Interviewer: The target is the YlxR domain-containing protein from Mycoplasmatota, with the sequence: MNEKNKIPYTRKCIITNEIVNHELLIRFDYNKSKNEVNLDLDRTLKGRGCYMLLNVENWTKAKKTKALNRAFRTNVSKETYDKIDKIIQEVLNEQEKYKN

The starting minibinder is: SIEEILEKIDKAREILKKVKKSRAKEIFAYALINFVASVRLGFSKESLRRDAERALNALDRWEKELKKQKGAEEDIKRVKKMKKLMKEILKILN

Predicted structure:
């Protein structure tokens, strides 16, 4: 897909396996050269991506099952999960305000 | 100012509530949620501008989709109002 057509591409949610418009997914980024995983909330990071439909259930499952470790085939530390969790909790809080 | 941005977002949210449910509504709502979270977390001006641009692009696509539908005139007006608010936010972020 290209910019002139303005048709967004789709990606698979790593928890539900549902294929949806990437704009409905939260993106995680893996920088292989630094072996760093970050939440890419503003879509500026250049590494390998994986995607998830963001809700409390999916994020709870992602943490419990270490879904990022599996998706990126690397060890993702507890400290990294905790850092991402703080940002995700703010997004989840804002989602609740827009529910309805 | 941040307060002015949040005020305009509140106005956009009130308009959004009145629009008929659709996938396009969901996409814009998500972009708006991410933008507000980024504002409250203190992301850089450049990052906030990119998030606001993504939200505006979602509104532009939504308007085009609505124009292909019969009887969508009121929702087209609502999307245009929300586009105006997002453009004002972009001016603040400039």
């Amino acid at each position: 897909m290209n910019e002139k057509n303005k048709i967004p591409y789709t990606r698979k949610c790593i928890i539900t396996n549902e294929i949806v418009n990437h704009e409905l997914l939260i993106r995680f980024d893996y920088n292989k050269s630094k072996n760093e995983v970050n939440l890419d909330l503003d879509r500026t990071l250049k590494g390998r991506g994986c995607y998830m439909l963001l809700n409390v259930e999916n994020w709870t499952k992602a943490k419990k099952t270490k879904a990022l470790n599996r998706a990126f085939r690397t060890n993702v530390s507890k400290e990294t999960y905790d850092k991402i969790d703080k940002i995700i909790q703010e997004v989840l809080n804002e989602q609740e305000k827009y529910k309805n | 100012s941040i307060e002015e941005i949040l005020e305009k977002i509140d106005k956009a949210r009130e308009i959004l509530k009145k629009v008929k449910k659709s996938r396009a509504k969901e996409i814009f709502a998500y972009a708006l949620i991410n933008f507000v979270a980024s504002v409250r977390l203190g992301f850089s001006k450049e990052s906030l501008r990119r998030d606001a641009e993504r939200a505006l692009n979602a509104l532009d696509r939504w308007e085009k989709e609505l124009k292909k539908q019969k009887g969508a005139e009121e929702d087209i007006k609502r999307v245009k109002k929300m586009k105006k608010l997002m453009k004002e936010i972009l001016k603040i972020l400039n």

Designer: All structures and binding outcomes here are computed predictions, with none measured in an assay.

Interviewer: With the starting binder as our template, would p.Asn34Tyr make binding worse or better?

Designer: Neither, by prediction, so the template stays. On the binder's second helix, Asn34 rests against target Leu41. Tyrosine keeps that contact and reaches target Val91 too, without evident benefit.

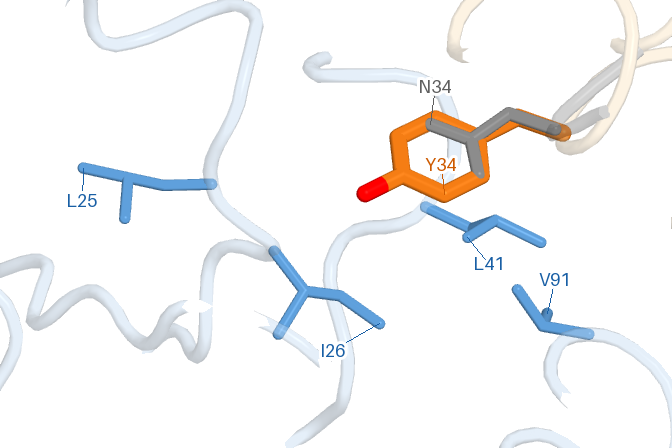
Binder p.Asn34Tyr, old side chain gray and new orange, with target residues including Leu41 and Val91 in blue. In every panel, a dashed line is a polar contact in that particular model; some don't hold up in repeat predictions, and the text doesn't count them.

Interviewer: Does p.Arg61Trp raise, lower or preserve binding?

Designer: It lowers predicted binding sharply. Arg61, on the binder's third helix, touches target Lys6 and forms a salt bridge with Glu23. The tryptophan candidate cannot be placed reliably, so blaming lost charge or added bulk is only inference.

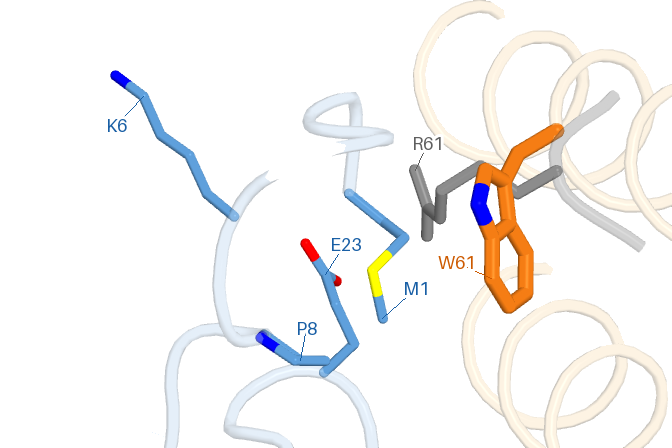
Binder p.Arg61Trp with target Lys6 and Glu23.

Interviewer: How would binding shift with p.Ala37Phe?

Designer: It is predicted to weaken greatly. Ala37, on the binder's second helix, sits against target Val91. No dependable arrangement emerges with phenylalanine, perhaps because the ring has no room.

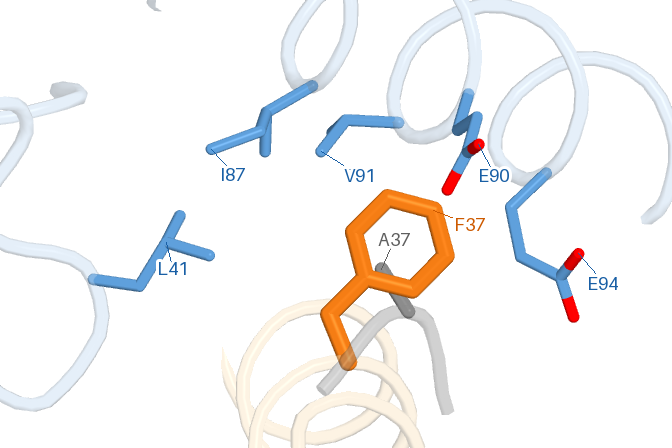
Binder p.Ala37Phe with target Glu90, Val91 and Glu94.

Interviewer: Is p.Arg23Leu likely to reinforce the interaction?

Designer: Yes, the predicted gain is large, and this candidate becomes the template. Arg23, on the binder's second helix, has no lasting target contact, and leucine only grazes target Leu24. Elsewhere, binder Phe43 meets target Ile87, while binder Glu26 leaves Leu24. These modest changes do not explain so large a gain.

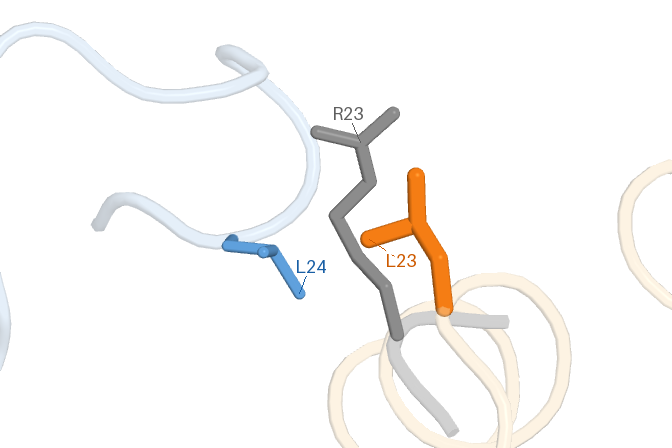
Binder p.Arg23Leu with target Leu24.

Interviewer: Does p.Val36Ala reduce the binder's hold?

Designer: No, the modelled hold becomes firmer, and the substitution joins the template. Both side chains lie against target Glu94 from the binder's second helix. Alanine may fit more easily or favor the helix, though the contacts do not establish why it helps.

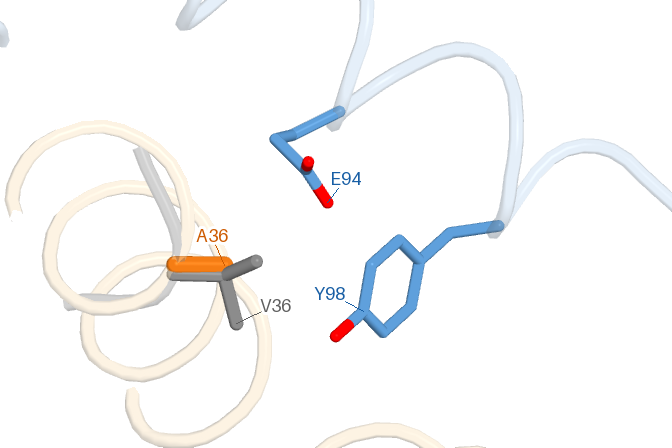
Binder p.Val36Ala with target Glu94 and Tyr98.

Interviewer: Would p.Ala37Tyr make this binder worse or better?

Designer: Far worse, by prediction. The template's Ala37 nestles against target Glu90 and Val91, and tyrosine leaves the binder's placement uncertain. As with phenylalanine, crowding is a plausible cause.

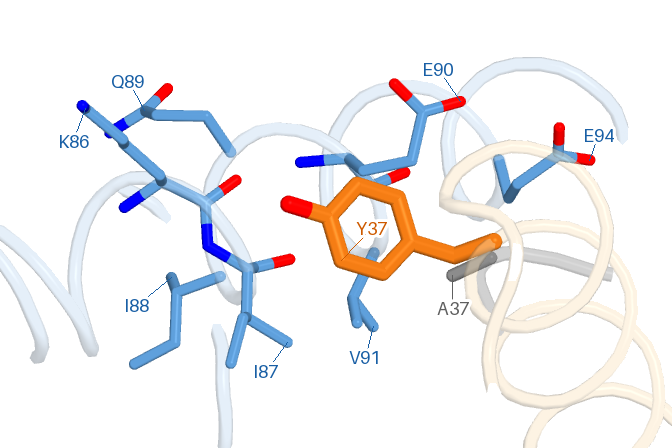
Binder p.Ala37Tyr laid onto the template's pose, with target Ile87, Glu90 and Val91.

Interviewer: Does p.Ser47Arg raise, lower or preserve binding?

Designer: It preserves predicted binding, so serine stays. On the binder's third helix, a hydrogen bond to target Asp42 becomes a salt bridge. Binder Phe43 loses target Leu41 and binder Asp51 loses its packing against Asp42, which may offset the new pairing.

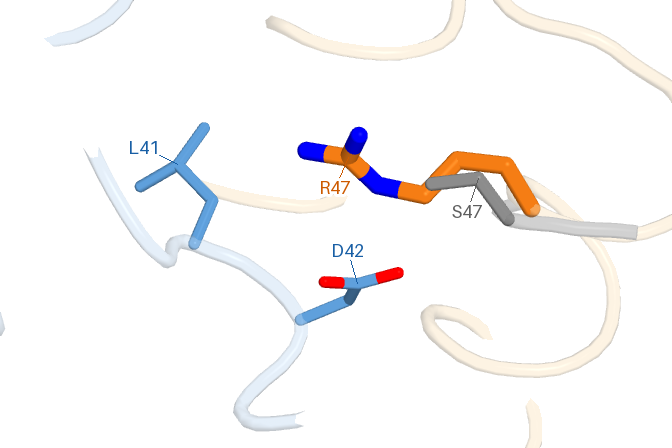
Binder p.Ser47Arg with target Leu41 and Asp42.

Interviewer: How would binding shift if the binder took on p.Arg54Asn?

Designer: It is expected to weaken. Arg54, on the binder's third helix, lies against target Arg43 despite their like charges, whereas asparagine merely brushes target Asp42. Binder Leu16, Ile27 and Phe43 also lose contacts. A short polar side chain may support this surface poorly.

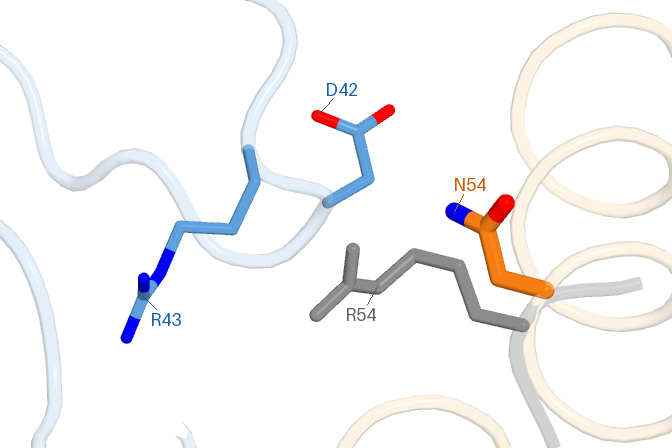
Binder p.Arg54Asn with target Asp42 and Arg43.

Interviewer: Is the interaction likely to be reinforced by p.Ile27Phe?

Designer: No, it is predicted to be badly undermined. Ile27, on the binder's second helix, meets target Glu23 and Leu24. Phenylalanine keeps both and adds target Asn21, but binder Phe43 loses target Ile87. The ring may disturb how the binder sits, although the contacts hardly explain the size of the loss.

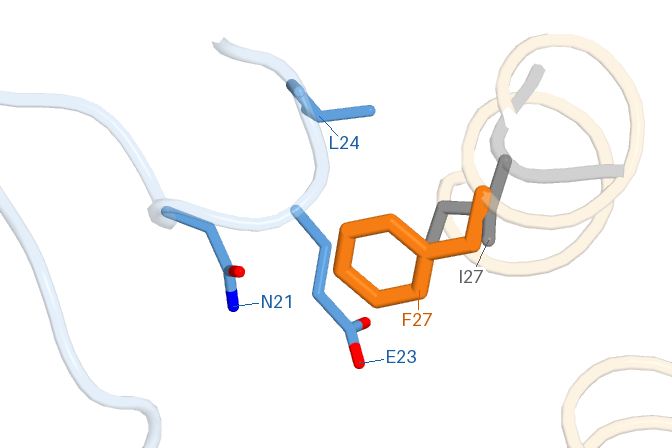
Binder p.Ile27Phe with target Asn21, Glu23 and Leu24.

Interviewer: Does p.Asp51Thr loosen the hold on the target?

Designer: No, the predicted hold tightens, and this candidate is the new template. Asp51, on the binder's third helix, presses a negative charge against target Asp42. Neutral threonine keeps the contact and presumably relieves the repulsion.

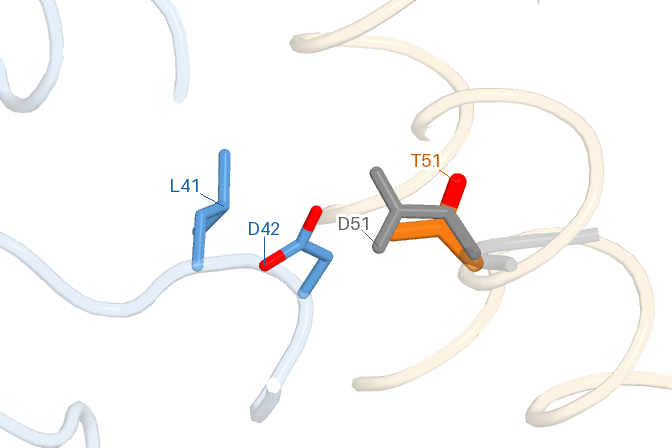
Binder p.Asp51Thr with target Leu41 and Asp42.

Interviewer: Would p.Ala36Lys make binding worse or better?

Designer: Worse, as computed. Lysine keeps alanine's contact with target Glu94 and adds a salt bridge, but binder Thr51 loses target Asp42. Since alanine also beats valine, small size seems to matter more here than charge pairing.

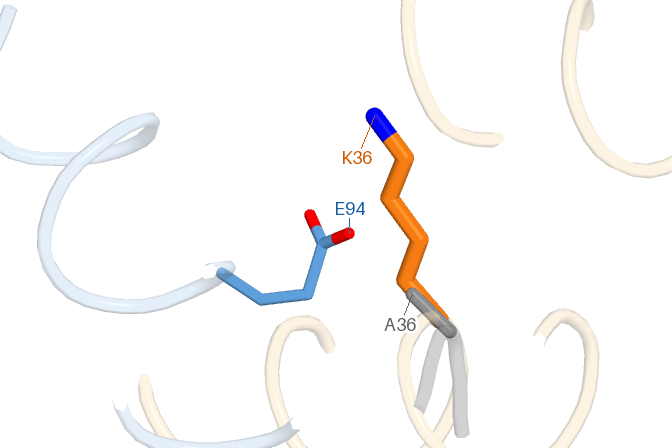
Binder p.Ala36Lys with target Glu94.

Interviewer: Is binding raised, lowered or preserved by p.Arg13Ser?

Designer: Predicted binding is lowered. Arg13, on the binder's first helix, lies against target Lys97 and Tyr98, and serine retains only Tyr98. Binder Ile9 and Asp10 gain contact with that tyrosine while binder Leu16 loses it. The lost packing may outweigh removing a positive charge near Lys97.

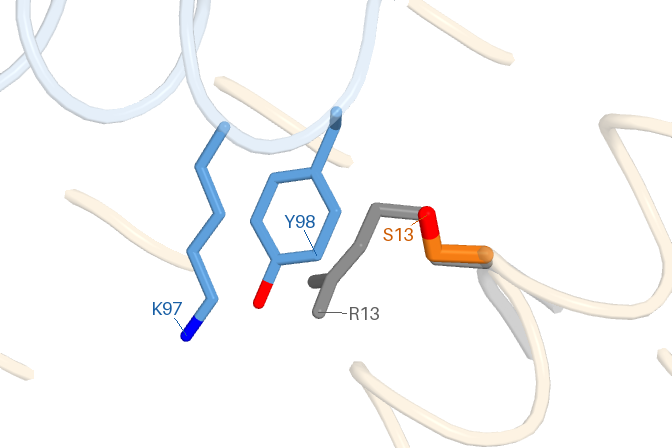
Binder p.Arg13Ser with target Lys97 and Tyr98.

Interviewer: How would binding respond to p.Arg61Lys?

Designer: It is not expected to shift, so arginine stays. The salt bridge with target Glu23 gives way to a glancing contact. That bridge therefore seems dispensable, although lysine, unlike tryptophan, keeps a flexible positive side chain nearby.

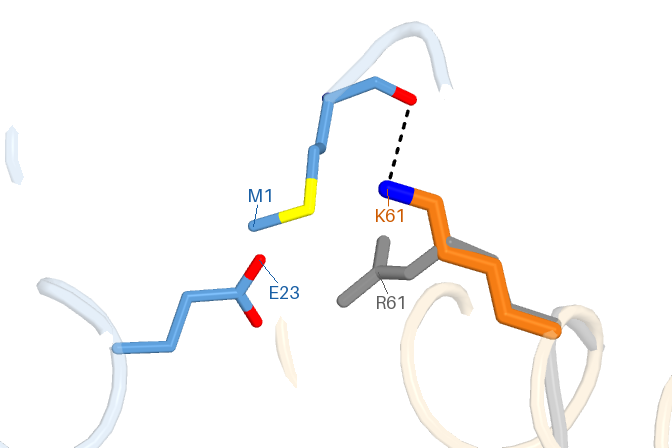
Binder p.Arg61Lys with target Met1 and Glu23.

Interviewer: Is p.Arg50Asn likely to strengthen the interaction?

Designer: No, the prediction leaves it about as it is, and the template stands. Arg50, on the binder's third helix, touches Thr44 in a target loop. Asparagine keeps that contact and adds target Asp42, to no clear advantage.

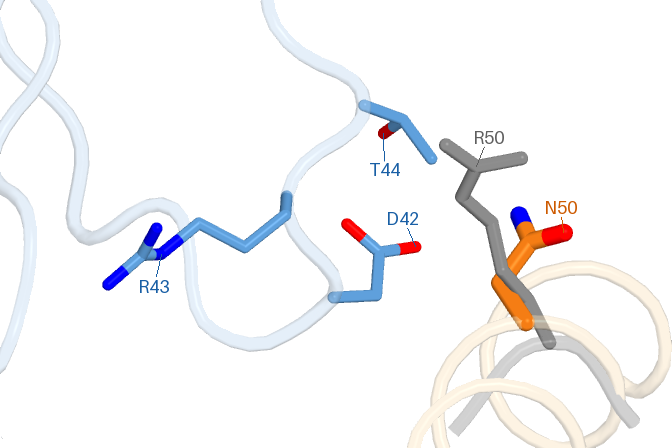
Binder p.Arg50Asn with target Asp42, Arg43 and Thr44.

Interviewer: Does p.Arg50Leu reduce the hold?

Designer: No, the modelled hold is essentially unaffected, and arginine remains. Leucine only skims target Thr44, and binder Phe43 loses target Ile87. Close packing against Thr44 appears to contribute little.

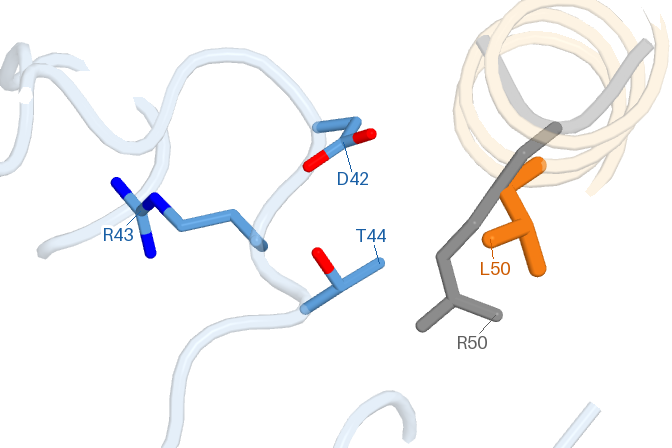
Binder p.Arg50Leu with target Asp42, Arg43 and Thr44.

Interviewer: Would the binder be worse or better with p.Arg54Leu?

Designer: Neither, by prediction, so the substitution is not kept. Leucine retains arginine's contact with target Arg43, removes the like charge and adds target Asp42, which binder Arg50 now touches too. Given asparagine's loss, a substantial hydrocarbon portion may matter more here than charge.

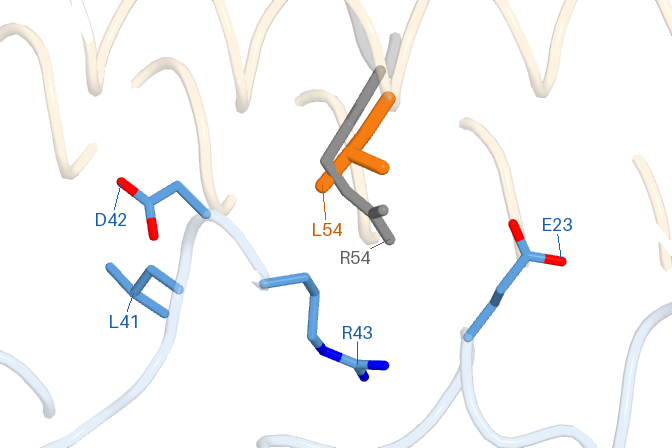
Binder p.Arg54Leu with target Asp42 and Arg43.

Interviewer: Does p.Arg13Tyr raise, lower or preserve binding?

Designer: It preserves predicted binding and is not carried forward. Tyrosine leaves target Lys97, keeps Tyr98 and hydrogen-bonds to Glu94. Binder Asp10 now pairs with target Lys97, and binder Lys17 reaches target Tyr98. Another large side chain can apparently stand in for arginine where serine cannot.

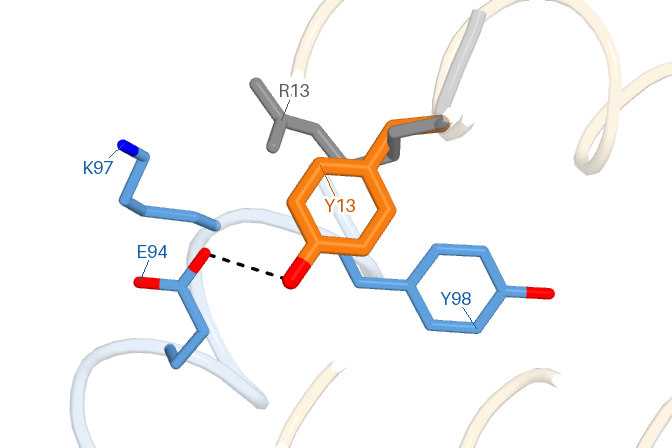
Binder p.Arg13Tyr with target Glu94, Lys97 and Tyr98.

Interviewer: How would binding shift with p.Arg50Gln?

Designer: No clear shift is predicted, and the template stays. Glutamine rests against target Thr44 as arginine does, again suggesting a tolerant position.

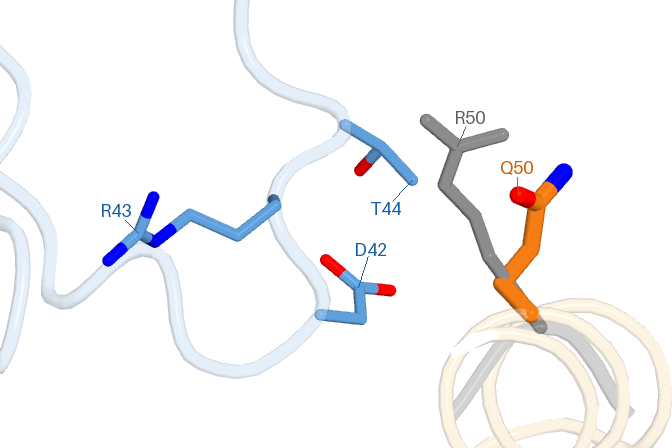
Binder p.Arg50Gln with target Asp42, Arg43 and Thr44.

Interviewer: Is p.Arg54Lys likely to reinforce the interaction?

Designer: No, it is predicted to stay much the same. Lysine keeps a positive charge near target Arg43 but loses the packing there, and binder Phe43 loses target Ile87. Neither contact seems essential, so their loss alone is unlikely to explain asparagine's result.

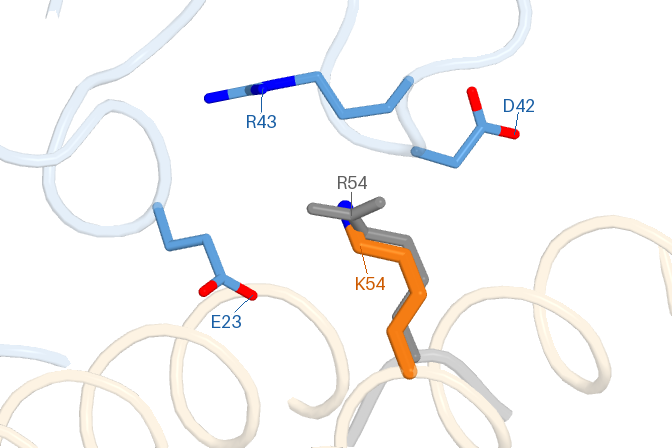
Binder p.Arg54Lys with target Glu23, Asp42 and Arg43.

Interviewer: Which candidate is best overall?

Designer: The one carrying p.Arg23Leu + p.Val36Ala + p.Asp51Thr, predicted to bind far better than the start: SIEEILEKIDKAREILKKVKKSLAKEIFAYALINFAASVRLGFSKESLRRTAERALNALDRWEKELKKQKGAEEDIKRVKKMKKLMKEILKILN

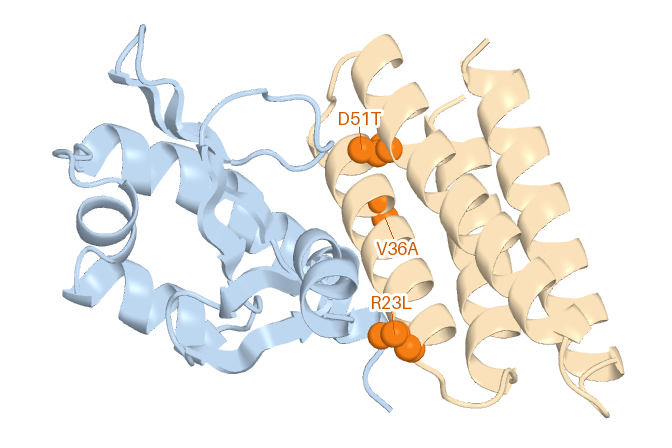
The final complex, target pale blue and binder pale orange, with side chains that differ from the start as orange spheres.

Interviewer: What does this target want from a binder?

Designer: The predictions favor a closely fitting second helix. Binder Ile27 and Tyr30 cover target Leu24, while binder Ile33, Ala36, Ala37, Arg40 and Leu41 follow the target helix from Ile87 to Tyr98. The favored side chains are alanine at binder positions 36 and 37, leucine over arginine at 23, and neutral threonine at 51 facing target Asp42. Binder position 13 suits a large side chain, 54 arginine, lysine or leucine, and 61 a flexible positive one, while 47 and 50 tolerate the changes tried.

The predictions disfavor aromatic rings at binder positions 27, 37 and 61, lysine at 36, short polar side chains at 13 and 54, and a negative charge at 51.